# Reshaping an antibody against a bacterial ACT domain protein

The starting design is an antibody Fv sitting against an ACT domain-containing protein from a Gammaproteobacteria bacterium, with CDR-H3 making much of the contact. Every structure here is computed, and the binding outcomes are judged from those predicted interfaces, not measured.

Target: MVRYLIRLQDLPGTLSDITEAIGDAGGNIVEVSHQRMFSNLSVKDAGLYLTVKTRGASQSQDILQRLMGLSYETTLLQG

Starting design: VH: QVQLQESGPGLVEPSGTLSLTCAVSGGSVTSSAAWTWVRQTPGTGLEWIGEIKSSGSTNYNPSLKSRVTISVDKSKNQFSLKLSSVIAADTAAYYCARGNSGGSLLKYWGQGTLVTVSS VL: DIQMTQSPSSLSASVGDRVSITCRASQNILIFLNWYQQKPGKAPKLLINAASFLQSGVPSRVSGSGSGTDFTLTISSLQSEDFATYYCQQYQRDPKTFGQGTKVEIK

A model of the two together, with the target as the first chain:
Amino acid sequence: MVRYLIRLQDLPGTLSDITEAIGDAGGNIVEVSHQRMFSNLSVKDAGLYLTVKTRGASQSQDILQRLMGLSYETTLLQG
Amino acid sequence: QVQLQESGPGLVEPSGTLSLTCAVSGGSVTSSAAWTWVRQTPGTGLEWIGEIKSSGSTNYNPSLKSRVTISVDKSKNQFSLKLSSVIAADTAAYYCARGNSGGSLLKYWGQGTLVTVSS
Amino acid sequence: DIQMTQSPSSLSASVGDRVSITCRASQNILIFLNWYQQKPGKAPKLLINAASFLQSGVPSRVSGSGSGTDFTLTISSLQSEDFATYYCQQYQRDPKTFGQGTKVEIK
Repeated sequence: MVRYLIRLQDLPGTLSDITEAIGDAGGNIVEVSHQRMFSNLSVKDAGLYLTVKTRGASQSQDILQRLMGLSYETTLLQG
Repeated sequence: QVQLQESGPGLVEPSGTLSLTCAVSGGSVTSSAAWTWVRQTPGTGLEWIGEIKSSGSTNYNPSLKSRVTISVDKSKNQFSLKLSSVIAADTAAYYCARGNSGGSLLKYWGQGTLVTVSS
Repeated sequence: DIQMTQSPSSLSASVGDRVSITCRASQNILIFLNWYQQKPGKAPKLLINAASFLQSGVPSRVSGSGSGTDFTLTISSLQSEDFATYYCQQYQRDPKTFGQGTKVEIK
């Protein structure tokens, strides 16, 4: 299992794109956790933590590339 | 499914203001999206004009920025384009489109409307 | 602005042919390139996002590859519905910019 942190400002429409991208790559979302993030300059940022079951590192990287391709700031976390 | 339809005058006088509206149906203009205008001519091809996001944040092509306003009318479920001080080179087919919230891809497009700037 | 240069400007092909269209960016755009198809009188239709990710409903004979400055759209076995104009479009930096188009015509 791997975790992704996605920094975003608007969860509802963004989540639809994210789940489609993960599904298209064959990933299975196990857990979704939404958390408001504080930055030095703004409290409007939000963090979406996704736990995804993947077949291996190659699929985990493919998911990362798809999410970045949608212009979402995404970090693959050790998980 | 989201559908988009452009409307507005097809003819604009030089130095006037081009004003177009995009009606959104099958979805809400308040949804997380980049509400986008693109134009097309045989000479210049496809040109991204700009976008407005659900936050109200706008981003315009620098080549047009001084003349462009994109706005949202929530009560009518529409977004609009105004281009001031038009010239013959602004003659084009104008498309509205809905991009994902990051503005990275334009999945839904209107049919396009031709606007002519007559000299 | 990032300039996008497509090659060729047009090509003639028959049903069943393999065709390739290239797109070159004036600077590094990583993978941030889309491909659109446009038929006469219609709006562009998104085919590929981020160089290689096929949109839902796009047939698997269509594929994209490349990164950095050089990108390719390939149709492995051309069908009658593939005769159209194809545009690449970068979104690494605003303003988003399009290639000049490649017209694929029936031979």

Numbering runs sequentially along each chain. Binder residues carry VH or VL, and all others belong to the target.

The binder gathers around the end of a target helix, Q65 to L70. VH N100 and VH S104 hydrogen-bond to the backbone of L70, while VL N49 and VL Y91 do the same at G69. Nearby, VH S101 bonds to T14 and Y72, VH S54 bonds to D10, and VH K107 pairs with E20. Each step modifies the best design so far, called the reference.

## VH S32N, VH S104I and VL Y91N

VH S32 rests against D10 and G13, while VH S104 and VL Y91 bond to the backbones of L70 and G69, respectively. Is replacing all three deleterious to binding?

Yes, severely so in the prediction, which cannot place the binder reliably. Losing backbone bonds at the helix end may matter, but no single replacement can be blamed.

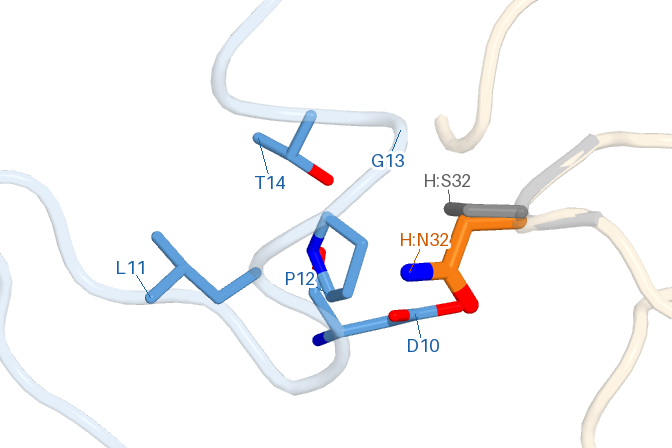
VH S32N, laid onto the reference pose near D10, G13 and T14, with the old side chain gray, the new one orange and target residues blue. Dashes in these pictures mark polar contacts in a single prediction; some don't hold up in repeat predictions, and the text doesn't count them.

## VH S104T

VH S104 lies against L70 as well as bonding to its backbone. Is threonine here an upgrade or a downgrade?

A large predicted downgrade, with no dependable binding mode. Threonine keeps the hydroxyl, so its extra methyl probably crowds the site or turns that hydroxyl away.

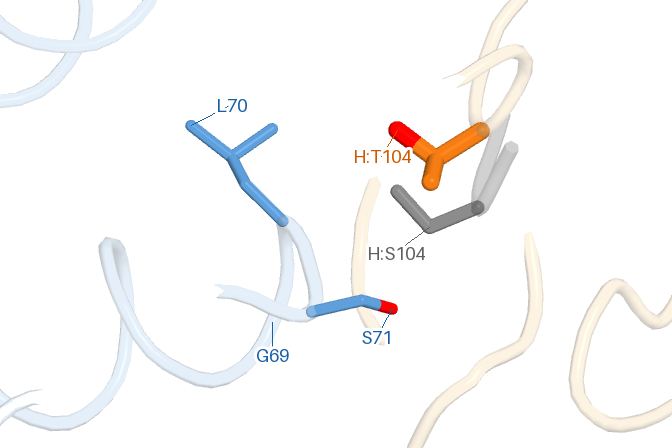
VH S104T beside G69, L70 and S71.

## VH S32Y, VL A50R and VL F53Y

VH S32 meets D10 and G13, VL A50 grazes G69, and VL F53 lies over Q65 and R66. Do these replacements give the target a stronger partner?

No, a far weaker one is predicted, and its position is uncertain. All three add bulk, so crowding is plausible, though their effects cannot be separated.

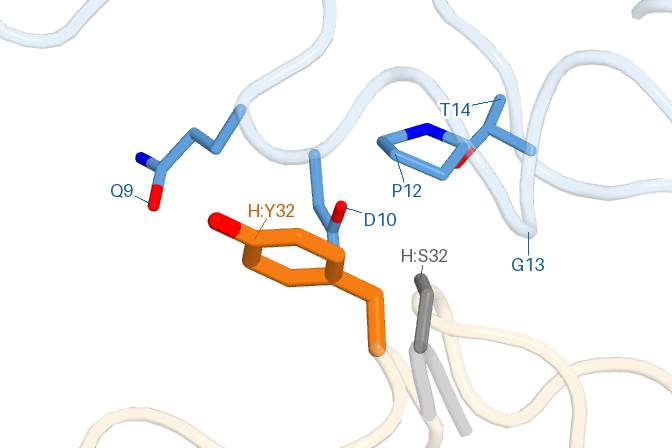
VH S32Y, laid onto the reference pose near D10, P12 and G13.

## VL F53Q

The ring of VL F53, in CDR-L2, covers Q65 and R66. What is the expected effect of glutamine?

Binding is expected to diminish sharply, and no trustworthy arrangement emerges. This long, flexible side chain may give up the ring's packing without finding a bond in return.

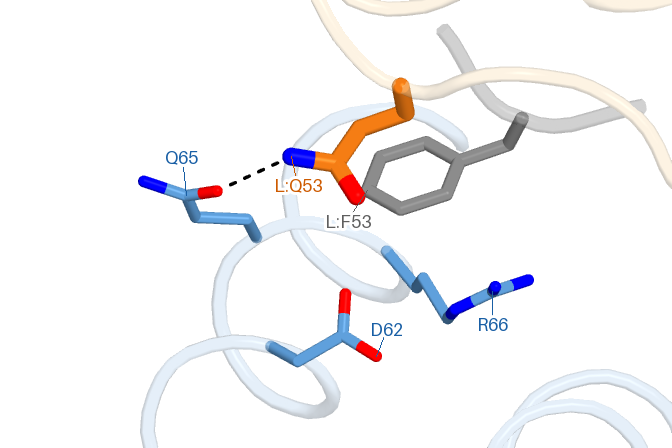
VL F53Q near D62, Q65 and R66.

## VH S104M

Does exchanging the small VH S104, bonded to the L70 backbone, for methionine loosen the binder's hold?

Yes, the modelled hold is greatly reduced and the docking is doubtful. Together with threonine, this suggests a site that needs a hydroxyl and has little room for anything more.

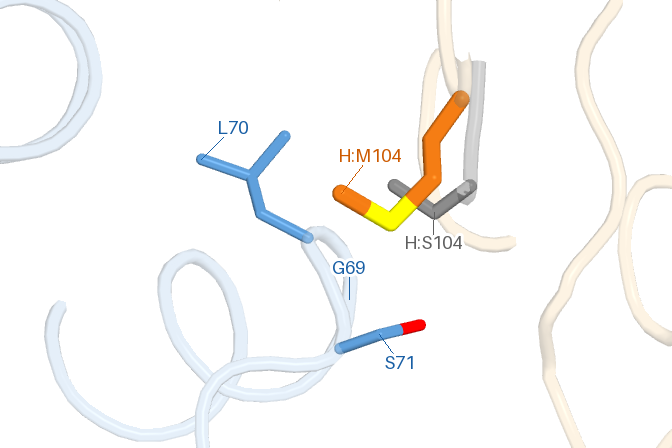
VH S104M beside G69, L70 and S71.

## VH L105P

VH L105 makes a leucine-to-leucine contact with L70. Is proline good or bad for binding?

Bad, by prediction, and the complex is poorly defined. Proline offers less hydrophobic reach and restricts the backbone, which could disturb neighboring VH S104.

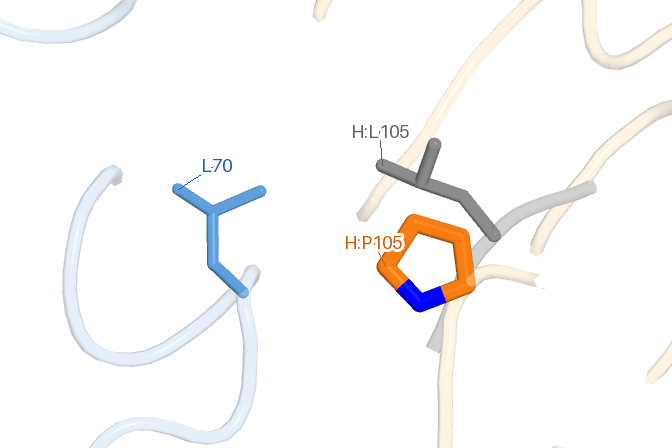
VH L105P next to L70.

## VH K107Y

VH K107 forms a salt bridge with E20 on the target's other contacted helix. Is tyrosine deleterious?

Yes, predicted binding weakens, with no clear placement. A neutral ring cannot supply the charge pairing, which is the likely cost.

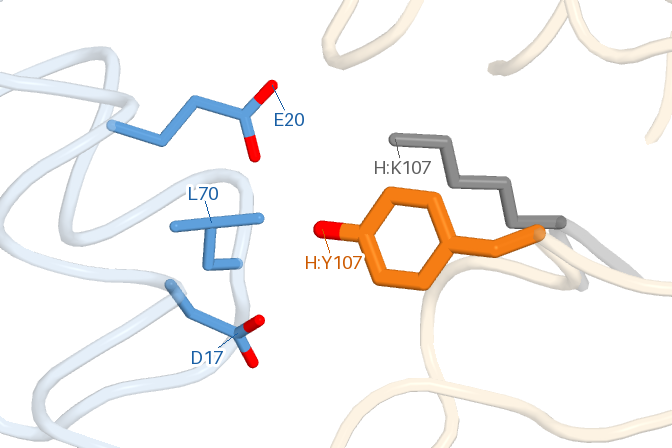
VH K107Y near D17, E20 and L70.

## VH G102K

VH G102, in CDR-H3, only brushes L70, S71 and Y72. Is lysine an upgrade or a downgrade?

A predicted upgrade, and it becomes the reference. VH K102 settles against S71 and Y72 in the loop after the helix. No salt bridge appears, so the gain probably comes from its long hydrocarbon stem covering surface that glycine left bare.

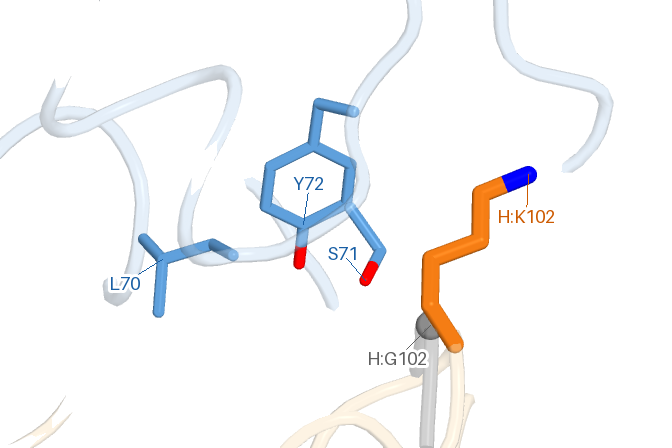
VH G102K beside L70, S71 and Y72.

## VL A50Y

In the new reference, VL A50 sits snugly against G69. Does tyrosine make a stronger partner?

No, the prediction is for a weaker one. VL Y50 reaches Q65 and M68 as well as G69, so the contacts alone do not explain the loss. The ring may hold the helix away from other partners.

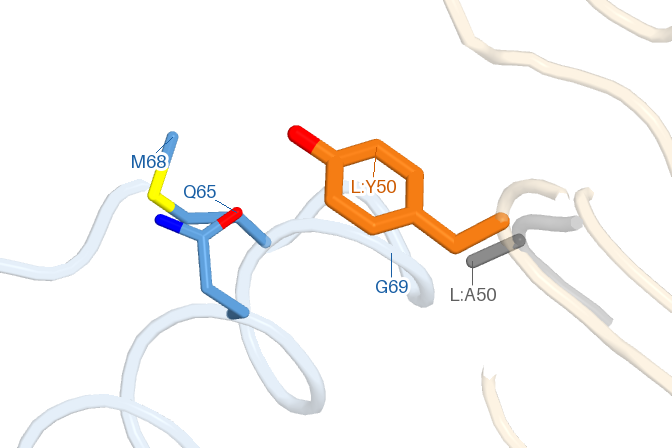
VL A50Y against Q65, M68 and G69.

## VH K102Q, VL F32N and VL F53E

VH K102 rests on S71 and Y72, VL F32 on G69, and VL F53 on Q65 and R66. What should we expect from replacing them together?

Binding is expected to fall steeply, and the binder finds no convincing position. Removing both rings and shortening the lysine may strip away too much packing, but the individual costs are unknown.

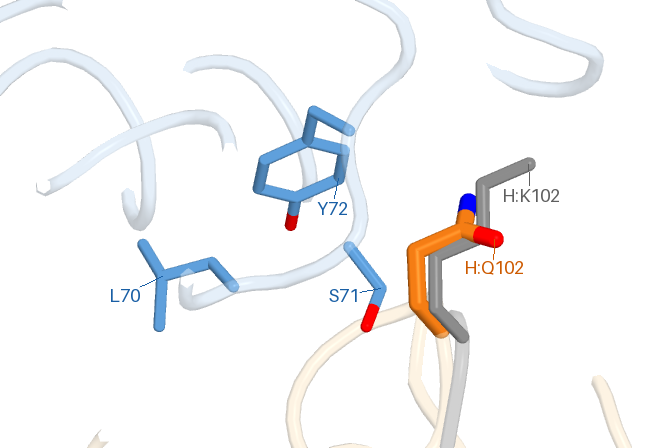
VH K102Q near L70, S71 and Y72.

## VH S32G, VH K107R and VL F53N

VH S32 now bonds to D10 and touches G13, VH K107 pairs with E20, and VL F53 covers Q65 and R66. Does this combination reduce the hold?

No, the predicted hold becomes firmer, and all three replacements enter the reference. VH G32 gives up D10 and just skims G13, while VH R107 keeps the salt bridge. VL N53 bonds to the Q65 backbone and still lies against R66. The backbone of VL L54 also gains a bond to R66, although VL A50 loses its packing on G69.

Asparagine is shorter than the glutamine tried earlier and may place its amide better. The other replacements could equally be responsible, so the credit is shared.

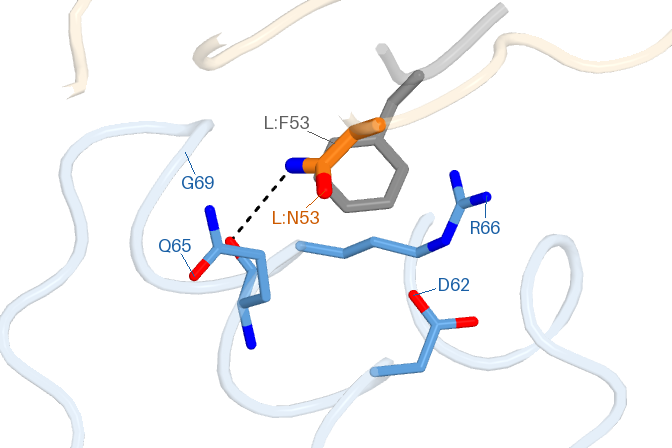
VL F53N near Q65, R66 and G69.

## VH S101A

VH S101 now touches G13, bonds to D17 through its backbone, and bonds to D17 and Y72 through its hydroxyl. Is alanine good or bad for binding?

Good, according to the prediction, and it is carried forward. VH A101 keeps the G13 contact and the backbone bond to D17. Lost hydroxyl bonds do not explain a gain; perhaps they never repaid the cost of taking a polar group out of water.

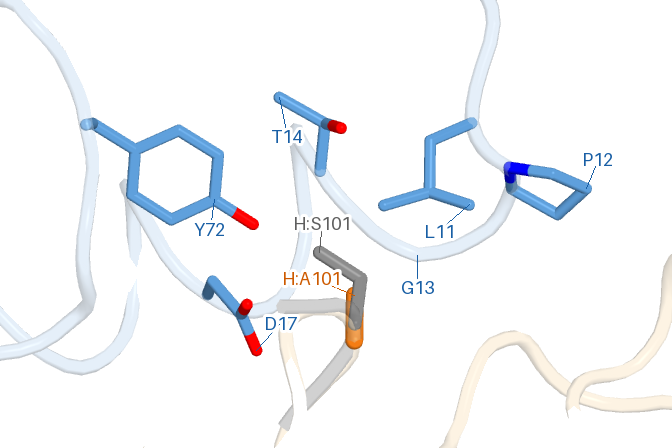
VH S101A near G13, T14, D17 and Y72.

## VH R107Y

VH R107 maintains the salt bridge with E20. Is tyrosine deleterious in this setting?

Yes, computed binding declines. VH Y107 makes only glancing contact with E20 and L70. Tyrosine has now lost to both lysine and arginine, suggesting that positive charge is what counts.

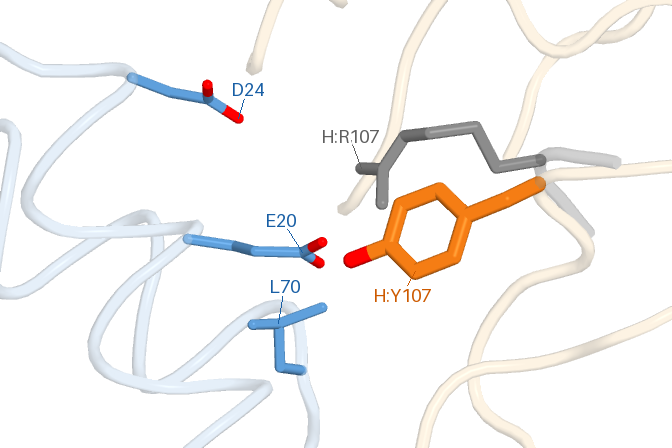
VH R107Y near E20, D24 and L70.

## VH G32L, VH A101G and VH S104D

VH G32 skims P12 and G13, VH A101 meets G13 and D17, and VH S104 bonds to the L70 backbone and to S71. Is this set an upgrade or a downgrade?

A major predicted downgrade, without a reliable pose. Aspartate cannot ordinarily donate a hydrogen bond as serine does, but added bulk at VH 32 or a floppier CDR-H3 could also contribute.

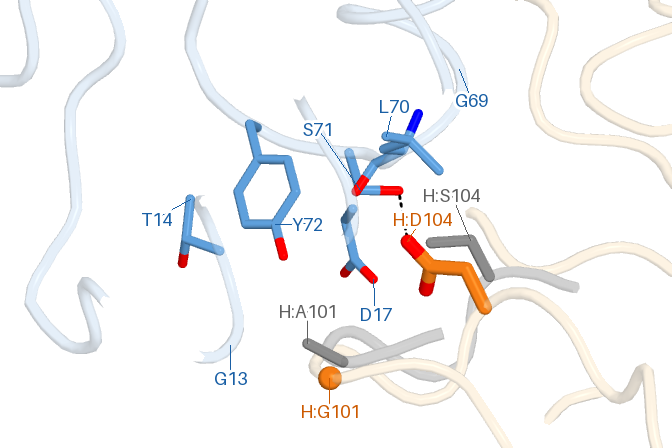
VH A101G and VH S104D near G13, D17, L70 and S71.

## VL A50Y in the current reference

VL A50 now only grazes G69. Does tyrosine give a stronger partner here?

No, a much weaker one is predicted, and its placement is uncertain. The looser alanine contact apparently does not mean there is room for a ring.

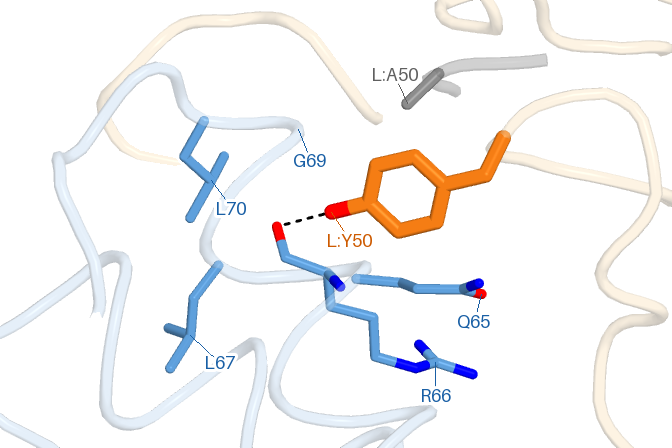
VL A50Y near Q65, R66, G69 and L70.

## VH L105I

VH L105 still leans on L70. What is the expected effect of isoleucine?

Essentially none is expected, so the reference keeps leucine. VH I105 preserves the L70 contact, though VH N100 stops packing there. A similarly sized hydrophobic side chain seems sufficient.

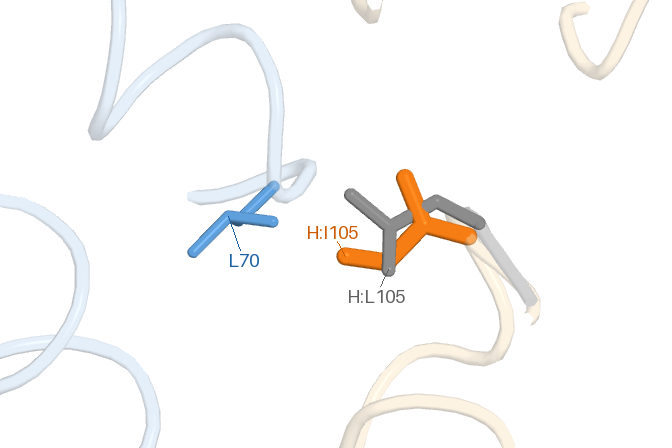
VH L105I next to L70.

## The resulting design

The best design carries VH S32G, VH S101A, VH G102K, VH K107R and VL F53N. It is predicted to bind far better than the start, with moderate confidence in the modelled interface.

Final design: VH: QVQLQESGPGLVEPSGTLSLTCAVSGGSVTSGAAWTWVRQTPGTGLEWIGEIKSSGSTNYNPSLKSRVTISVDKSKNQFSLKLSSVIAADTAAYYCARGNAKGSLLRYWGQGTLVTVSS VL: DIQMTQSPSSLSASVGDRVSITCRASQNILIFLNWYQQKPGKAPKLLINAASNLQSGVPSRVSGSGSGTDFTLTISSLQSEDFATYYCQQYQRDPKTFGQGTKVEIK

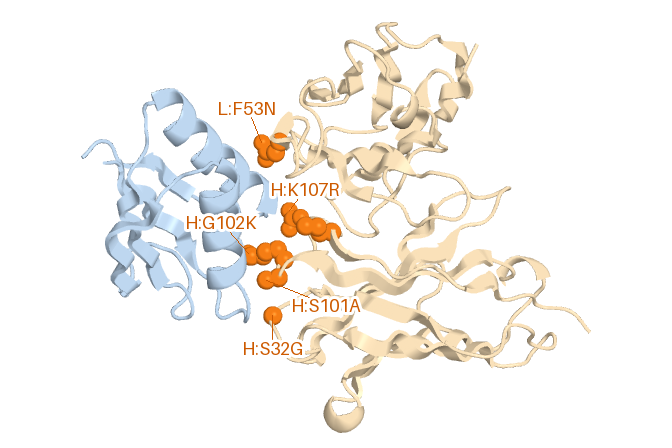
The whole final complex, with the target pale blue, the binder pale orange and side chains that differ from the start as orange spheres.

## What this target wants from a binder

The predictions favor hydrogen bonds to the backbone at the helix end: VH N100 and VH S104 to L70, VL N49 and VL Y91 to G69, and VL N53 to Q65. That asparagine is supported only as part of a combination, as is glycine at VH 32.

Around these bonds, they favor leucine or isoleucine at VH 105 against L70, lysine at VH 102 along S71 and Y72, and a positive charge at VH 107 facing E20. Alanine suits VH 101, where it nestles against G13 while its backbone bonds to D17.

They disfavor enlarging VH S104, even by a methyl, along with tyrosine at VL 50 or VH 107, proline at VH 105 and glutamine at VL 53. Extra reach seems to pay at the S71–Y72 loop, while the sites facing G69 and the L70 backbone favor keeping VL A50 and VH S104 small.